# Nanobody variants against a YCII-related domain-containing protein

Target, a YCII-related domain-containing protein from Alphaproteobacteria: MADKRFMYIYHGGSDMRQPETDEARNAEMARWQSWMDGIRDHIADEGAPAGKSHTVSRDGVAHDGGPNPVFGYTLVNATDIDEAIAMAKDCPMVLDGGSIEVCEAMQM

Starting nanobody, numbered sequentially along the chain: QVQLVESGGGMVQPGGSLRLSCAASGFDIGNSGMSWVRRAPGKGPEWVSTIEPGPDDTSYADSVKGRFTISRDNAKNTLYLQMNSLKPEDTALYYCARNFFPYRWFALSHWGQGTQVTVSS

Backbone model:
Amino acid sequence: MADKRFMYIYHGGSDMRQPETDEARNAEMARWQSWMDGIRDHIADEGAPAGKSHTVSRDGVAHDGGPNPVFGYTLVNATDIDEAIAMAKDCPMVLDGGSIEVCEAMQM
Amino acid sequence: QVQLVESGGGMVQPGGSLRLSCAASGFDIGNSGMSWVRRAPGKGPEWVSTIEPGPDDTSYADSVKGRFTISRDNAKNTLYLQMNSLKPEDTALYYCARNFFPYRWFALSHWGQGTQVTVSS
């Protein structure tokens, strides 16, 4: 309960390697489940996949998702940023070529 | 709250057919990739099939291609798996699950409790 809240913002979905055999697909599923189980007590919101993103600025609306499109999000609780980063490093998405932007959702 | 409830399992003879259903609530099934996964006795989870949002974009494990068909009814918020030409090795607890990422069929977030399929003579 003294934890802080962090956003995991997933990027790089199009760069991730796709498994080509049933054995590799099942192994990846097992790794994903193992990671989720390992952080389950830290999950504040499992989150959701993100649809195509759009950027609104003074110059108008860009509909192409920008240079680093959001692919999804999760909210986690952790004691500090170092713990949140450590949990993110083991995510199969990161190991497969995606990335996670980790930032604190400051509580008011 | 996301909930998934599977039904339609049972006992069948080899060569038989079953149709599994998965009733979803808490999200629009048409906006997520959805998967069937099975767990046979003494084995870990095995991916069976996935359907992605939009036009029919379906994928199948090699072991079920040509025999199983995944489909959904967005108006009923329900996922289906038509299983034909069933074999004893298809015996398993079958789960439906919501895909966490588009086109990343093995990153699954929410699971149902499963429905048992038993294929024996």
């Amino acid at each position: 309960m003294a934890d802080k809240r962090f956003m995991y913002i997933y990027h790089g979905g199009s760069d991730m390697r796709q498994p080509e055999t049933d054995e590799a697909r099942n192994a990846e599923m097992a790794r994903w489940q193992s990671w989720m189980d390992g952080i389950r007590d830290h999950i504040a919101d499992e989150g959701a996949p993100a649809g195509k993103s759009h950027t609104v600025s003074r110059d108008g609306v860009a509909h192409d998702g920008g240079p680093n499109p959001v692919f999804g999000y999760t909210l986690v609780n952790a004691t500090d940023i170092d713990e949140a980063i450590a949990m993110a490093k083991d995510c199969p998405m990161v190991l497969d070529g995606g990335s996670i932007e980790v930032c604190e959702a400051m509580q008011m | 709250q996301v909930q998934l409830v599977e039904s339609g399992g049972g006992m069948v003879q080899p060569g038989g057919s079953l149709r599994l259903s998965c009733a979803a609530s808490g999200f629009d099934i048409g906006n997520s990739g959805m998967s069937w996964v099975r767990r046979a006795p003494g084995k870990g989870p095995e991916w069976v099939s996935t359907i992605e949002p939009g036009p029919d974009d379906t994928s199948y494990a090699d072991s079920v291609k040509g025999r199983f068909t995944i489909s959904r009814d967005n108006a009923k918020n329900t996922l289906y798996l038509q299983m034909n030409s069933l074999k004893p090795e298809d015996t398993a607890l079958y789960y439906c699950a919501r895909n966490f990422f588009p086109y990343r069929w093995f990153a699954l977030s929410h699971w149902g409790q499963g429905t048992q399929v038993t294929v024996s003579s």

All structures and all shifts in binding were computed, and none was checked by experiment.

## 1. R104Y

R104Y, in the binder's CDR3 loop, was predicted to be harmless but brought no gain. Arginine had formed salt bridges with target E28 and D96 and a hydrogen bond to the target's R17 backbone. Tyrosine kept only the contact with target M16, while binder L108 met target M29. The salt bridges therefore seemed dispensable. The starting sequence remained the working design.

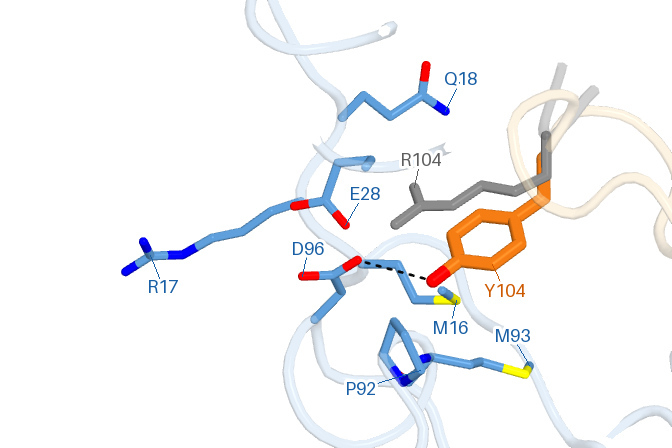
R104Y near target M16, R17, E28 and D96, with the old side chain in gray, the new one in orange and target residues in blue. In every panel, a dashed line is a polar contact in that particular model; a bond that most other predictions lack is treated as absent in the text.

## 2. F101V and A107I

The CDR3 mutations F101V and A107I left computed binding about the same and were not kept. Valine held on to target F71 but lost Y10, W32 and M93. Isoleucine gave up alanine's contact with target W32 and only grazed Q33. The contacts did not explain why these losses were tolerated.

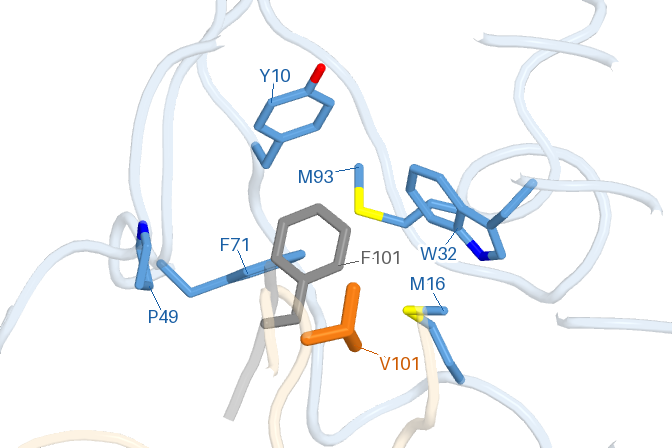
F101V among target Y10, W32, F71 and M93.

## 3. F106G

With F106G in CDR3, the variant ranked about level with the working design, which stayed unchanged. The ring had lain against target P19, R25, E28 and M29, whereas glycine hardly reached the target. Binder L108 gained a contact with target M29, perhaps making up for part of the lost packing.

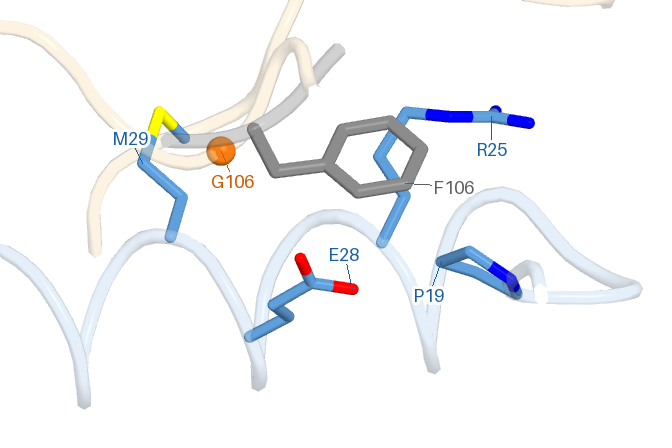
F106G beside target P19, R25, E28 and M29.

## 4. F100L and F106Y

Combining F100L and F106Y in CDR3 was predicted to be neutral, and the pair was set aside. Leucine retained target Y10, W32 and A48 and exchanged G47 for P49. Tyrosine covered much the same patch as F106, apart from target R25. Both positions thus kept most of their packing, in keeping with the outcome.

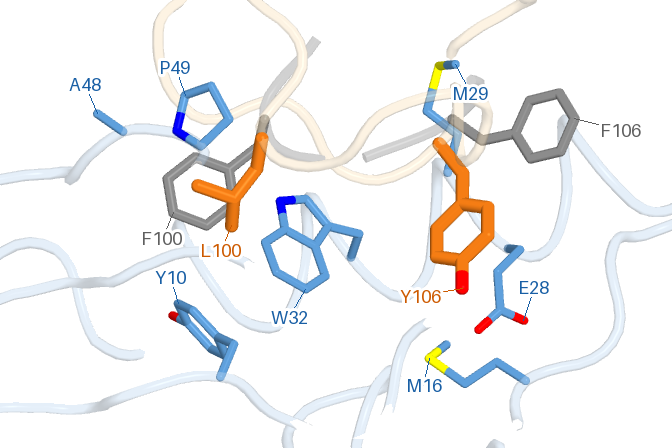
F100L and F106Y with target Y10, E28, M29, W32 and P49.

## 5. F100L

On its own, F100L ranked higher and became the working design. Phenylalanine had touched target Y10, W32, G47 and A48; leucine rested against Y10 alone. Elsewhere, binder F101 reached target G72, framework W47 met target M29, and framework D62 formed a salt bridge with target R25, although binder R104 lost its bridge to target D96. The smaller hydrophobic side chain may have let the surrounding interface settle more closely. In variant 4, F106Y had apparently masked this benefit.

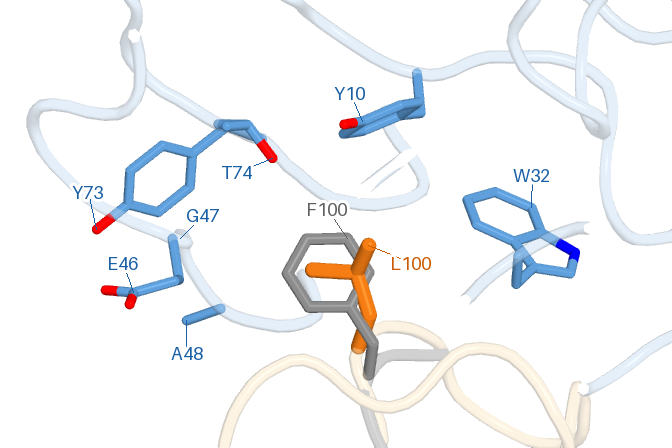
F100L near target Y10, W32, G47 and A48.

## 6. F106I

Computed binding went down with F106I, so it was dropped. Isoleucine stayed against the target helix at R25, E28 and M29 but no longer reached P19 in the adjoining loop. The framework also lost the salt bridge from D62 to target R25 and the backbone hydrogen bond from S63 to target D22. Since glycine had been tolerated before F100L, the cost may have reflected isoleucine's branched shape or the altered loop more than size alone.

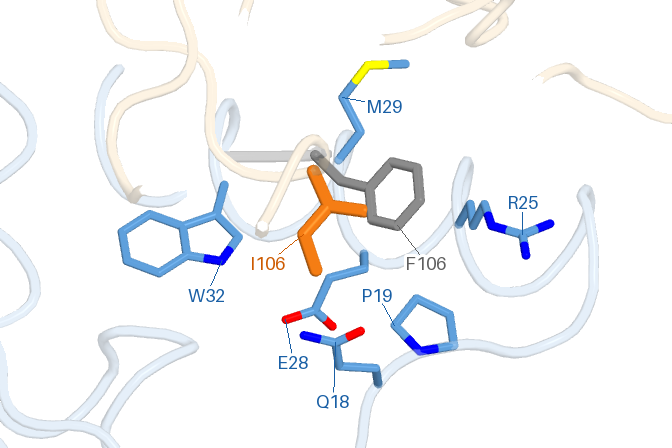
F106I alongside target P19, R25, E28 and M29.

## 7. F101Y

F101Y was predicted to be harmful and was not carried forward. Phenylalanine had nestled among target Y10, W32, F71, G72 and M93, but tyrosine retained only F71, and the framework's hold on target D22 and R25 loosened. A hydroxyl was probably hard to accommodate in this largely nonpolar pocket, a problem the small valine of variant 2 would not have posed.

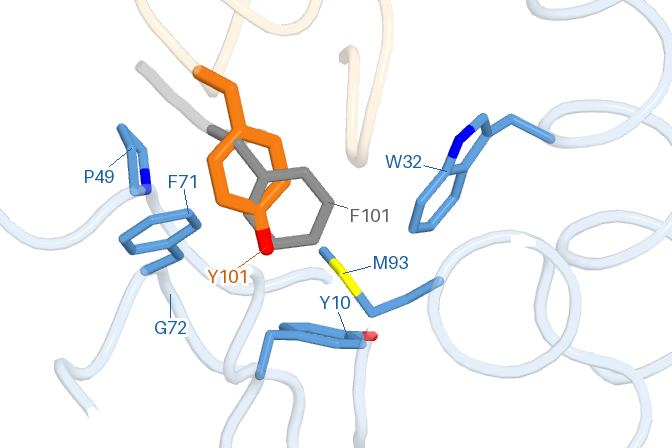
F101Y among target Y10, W32, F71, G72 and M93.

## 8. L100V

The L100V variant was predicted to bind worse, and leucine stayed. Valine touched target W32 in place of Y10. Binder H110 lost its hydrogen bond to target E46, and binder D62 its salt bridge to target R25. Shorter and branched closer to the backbone, valine seemed unable to reproduce leucine's fit.

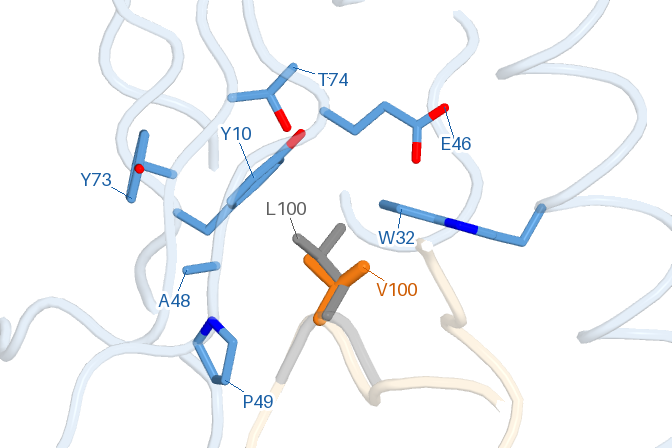
L100V with target Y10, W32 and E46.

## 9. F106Y and S109P

Together, the CDR3 mutations F106Y and S109P made little difference to computed binding, and neither was adopted. Tyrosine hydrogen-bonded to target E28 and reached W32, while leaving P19 and R25. Serine had only brushed target M36 and E46, and proline made no lasting contact. Gains around the loop may have offset the framework contacts lost at target D22 and R25.

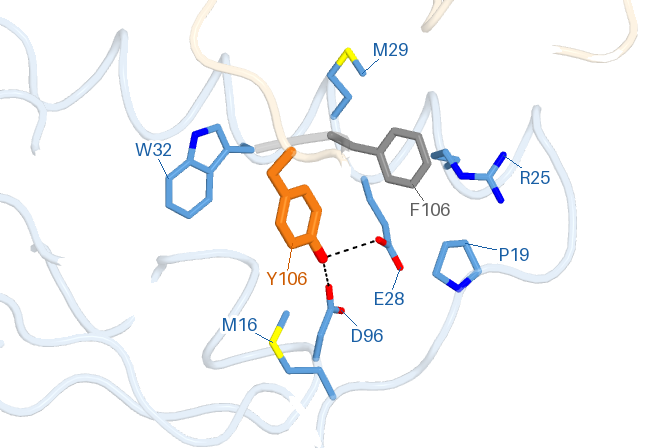
F106Y beside target P19, R25, E28, M29 and W32.

## 10. P102L

P102L, in CDR3, was expected to help and joined F100L in the working design. Proline had touched target P49 and F71, whereas leucine touched only P49, and some framework contacts with target D22, R25 and N26 disappeared. These changes did not account for the gain. Releasing proline's backbone constraint while keeping a hydrophobic side chain was one possible reason.

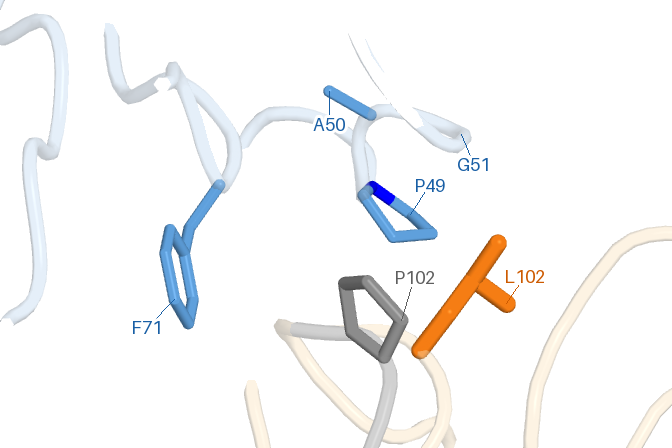
P102L near target P49, A50, G51 and F71.

## 11. F101P and L102V

The variant carrying F101P and L102V ranked far lower and was discarded. It could not be placed reliably on the target, so its contacts were unknown. Previously, F101 had filled the pocket around target Y10, W32 and F71, with L102 against target P49. Proline might have distorted the loop as well as removing the ring, but the mutations' effects could not be separated.

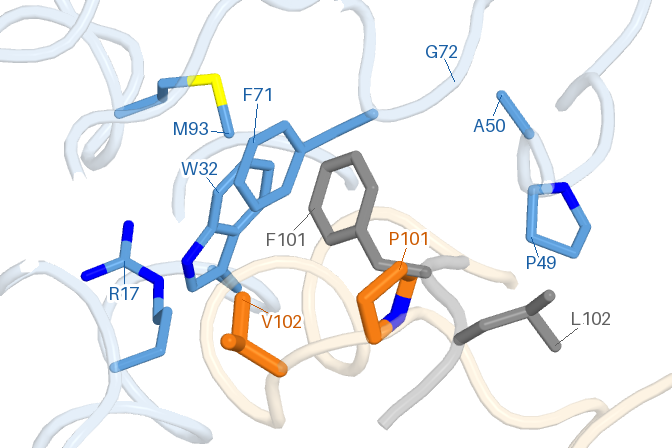
F101P and L102V laid onto the earlier design's pose, with target W32, P49, F71 and M93.

## 12. A107W

A107W was expected to hurt, so alanine was retained. Tryptophan kept alanine's contact with target W32 and added M16 and M93. However, binder F101 lost target W32, and binder R104 lost target F71. The bulky indole appeared to gain its contacts at the expense of other CDR3 residues.

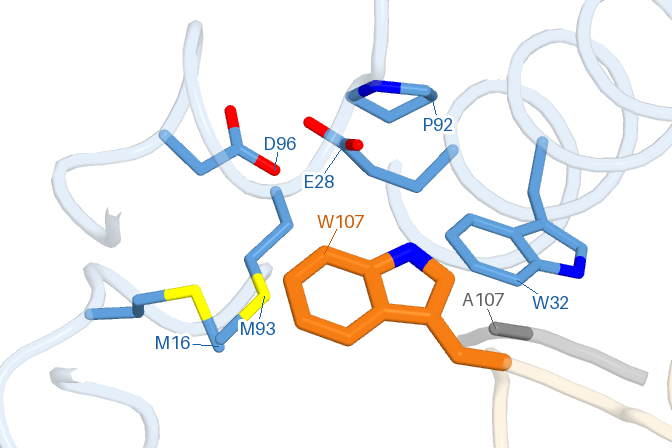
A107W among target M16, W32 and M93.

## 13. R104E

The charge reversal R104E was predicted to be harmless, though it offered no advantage and was not kept. By this stage arginine lay against target F71 and formed no salt bridges. Glutamate merely skimmed target Q18 and F71, and binder H110 lost its hydrogen bond to target E46. As in variant 1, a positive charge here seemed unnecessary.

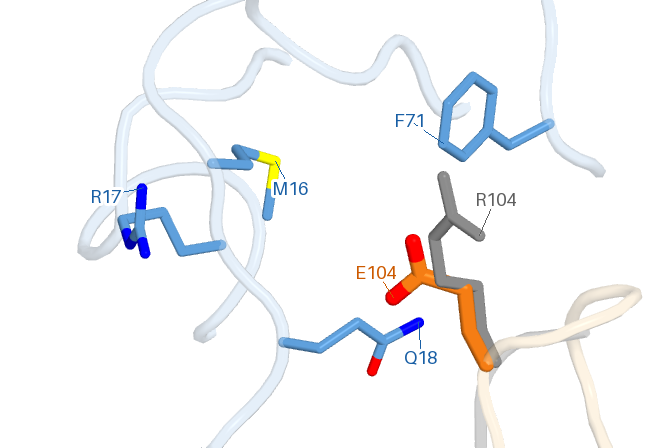
R104E near target M16, R17, Q18 and F71.

## 14. L100W

L100W lowered computed binding, leaving the working design as it was. Tryptophan lost target Y10 but spread across W32, W35, M36 and T74 and hydrogen-bonded to the target's E46 backbone. Framework contacts with target D22, R25 and N26 also returned. The richer contacts did not explain the decline, although fitting so large a ring may have strained the loop.

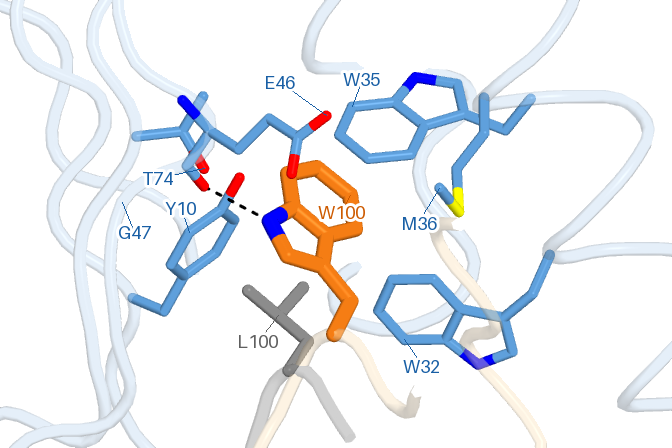
L100W with target Y10, W32, W35, M36, E46 and T74.

## 15. R104Y and W105P

The CDR3 pair R104Y and W105P was predicted to be helpful, and both entered the working design. Where arginine had touched target F71, tyrosine lay against M16, E28 and W32 and hydrogen-bonded to the latter two. Proline gave up tryptophan's contact with target R25 and only grazed M29. Framework D62 regained its salt bridge to target R25, and framework S63 and E46 returned to target D22 and N26, while binder H110 lost its hydrogen bond.

Proline may have shaped the loop so that tyrosine could use both its ring and its hydroxyl. R104Y alone had been neutral in the starting sequence and W105P was not tried alone, so the credit belonged to the pair.

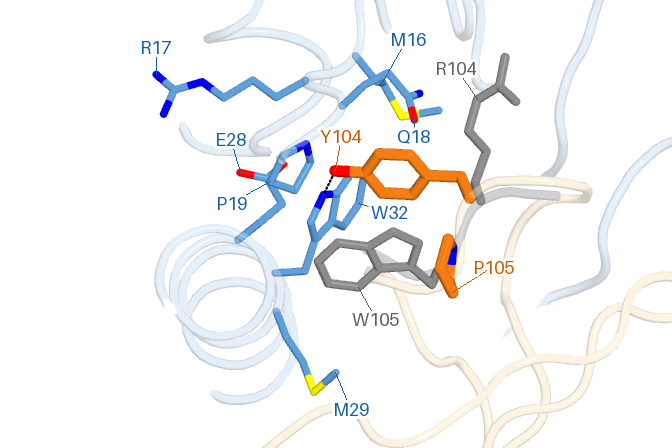
R104Y and W105P beside target M16, E28, M29 and W32.

## 16. L100F and Y104G

With L100F and Y104G, computed binding fell sharply, and the variant was rejected. Phenylalanine lost leucine's contact with target Y10 and scarcely reached P49. Glycine retained none of tyrosine's packing or hydrogen bonds. The binder shifted on the target, and the framework lost contacts with target D22, R25 and M29. Removing an anchoring side chain and loosening the loop was a plausible cause, though L100F could also have contributed.

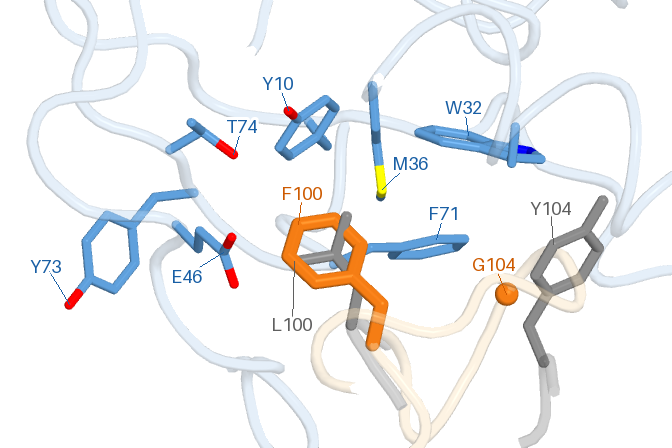
L100F and Y104G with target Y10, W32, M36 and F71.

## 17. Y104L and A107L

Y104L with A107L was predicted to bind much worse, and neither was kept. L104 lay against target F71 instead of M16, E28 and W32, and its side chain could not replace tyrosine's hydrogen bonds. L107 touched target W32, as alanine had, while binder D62 lost its salt bridge to target R25. Either the missing tyrosine interactions or crowding at position 107 could have contributed.

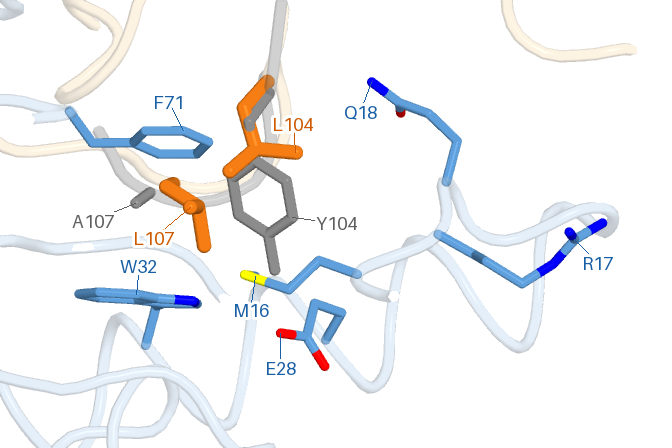
Y104L and A107L near target M16, E28, W32 and F71.

## 18. F106L

F106L ranked lower than the working design, so phenylalanine stayed. Leucine kept target P19, R25 and E28 but lost M29. Binder Y104 also lost its packing against target E28, and binder D62 its salt bridge to target R25. As with isoleucine, a branched aliphatic side chain seemed to suit this helix face less well than a flat ring.

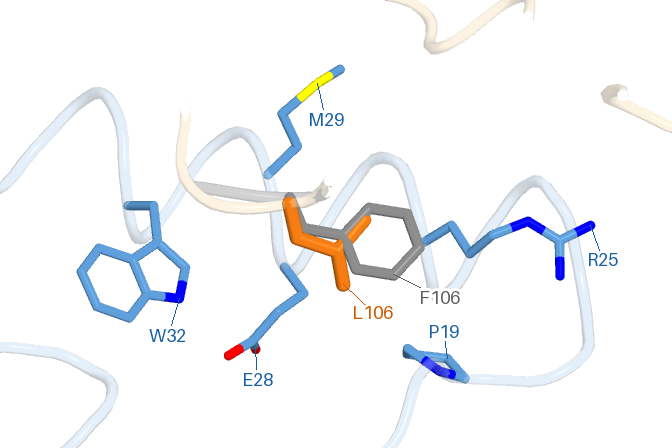
F106L alongside target P19, R25, E28 and M29.

## Final design and target preferences

The best design came from variant 15 and carried F100L, P102L, R104Y and W105P. It was predicted to bind far better than the starting nanobody, with a confidently modelled interface.

Final sequence: QVQLVESGGGMVQPGGSLRLSCAASGFDIGNSGMSWVRRAPGKGPEWVSTIEPGPDDTSYADSVKGRFTISRDNAKNTLYLQMNSLKPEDTALYYCARNLFLYYPFALSHWGQGTQVTVSS

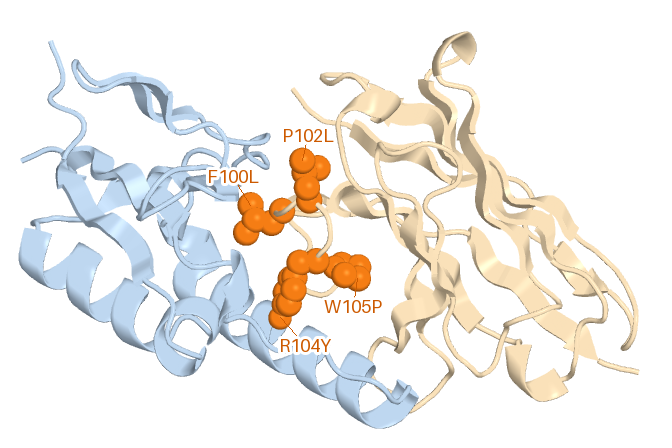
The whole final complex, with the target in pale blue, the binder in pale orange and side chains that differ from the start as orange spheres.

The predictions favored a largely hydrophobic CDR3 fitted around target Y10, W32 and F71. That meant leucine at binder position 100 against target Y10, phenylalanine at 101 in the nonpolar pocket, and leucine at 102 against target P49. Tyrosine at 104, paired with proline at 105, supplied packing and hydrogen bonds at target E28 and W32. Phenylalanine at 106 covered the neighboring target helix, although glycine had been tolerated early on, and a small alanine sufficed at 107.

The binder's framework carried much of the remaining interface. V37, P45 and W47 provided a hydrophobic surface for target M29, D62 and S63 made polar contacts around target D22 and R25, and W111 hydrogen-bonded to target Q33.

The predictions disfavored valine or large aromatics at binder position 100, tyrosine at 101, leucine or isoleucine at 106, and tryptophan at 107. The steepest losses came from double mutations that removed Y104 or put proline at 101. Overall, the models favored side chains of fitting size and shape over added bulk or a particular charge at 104.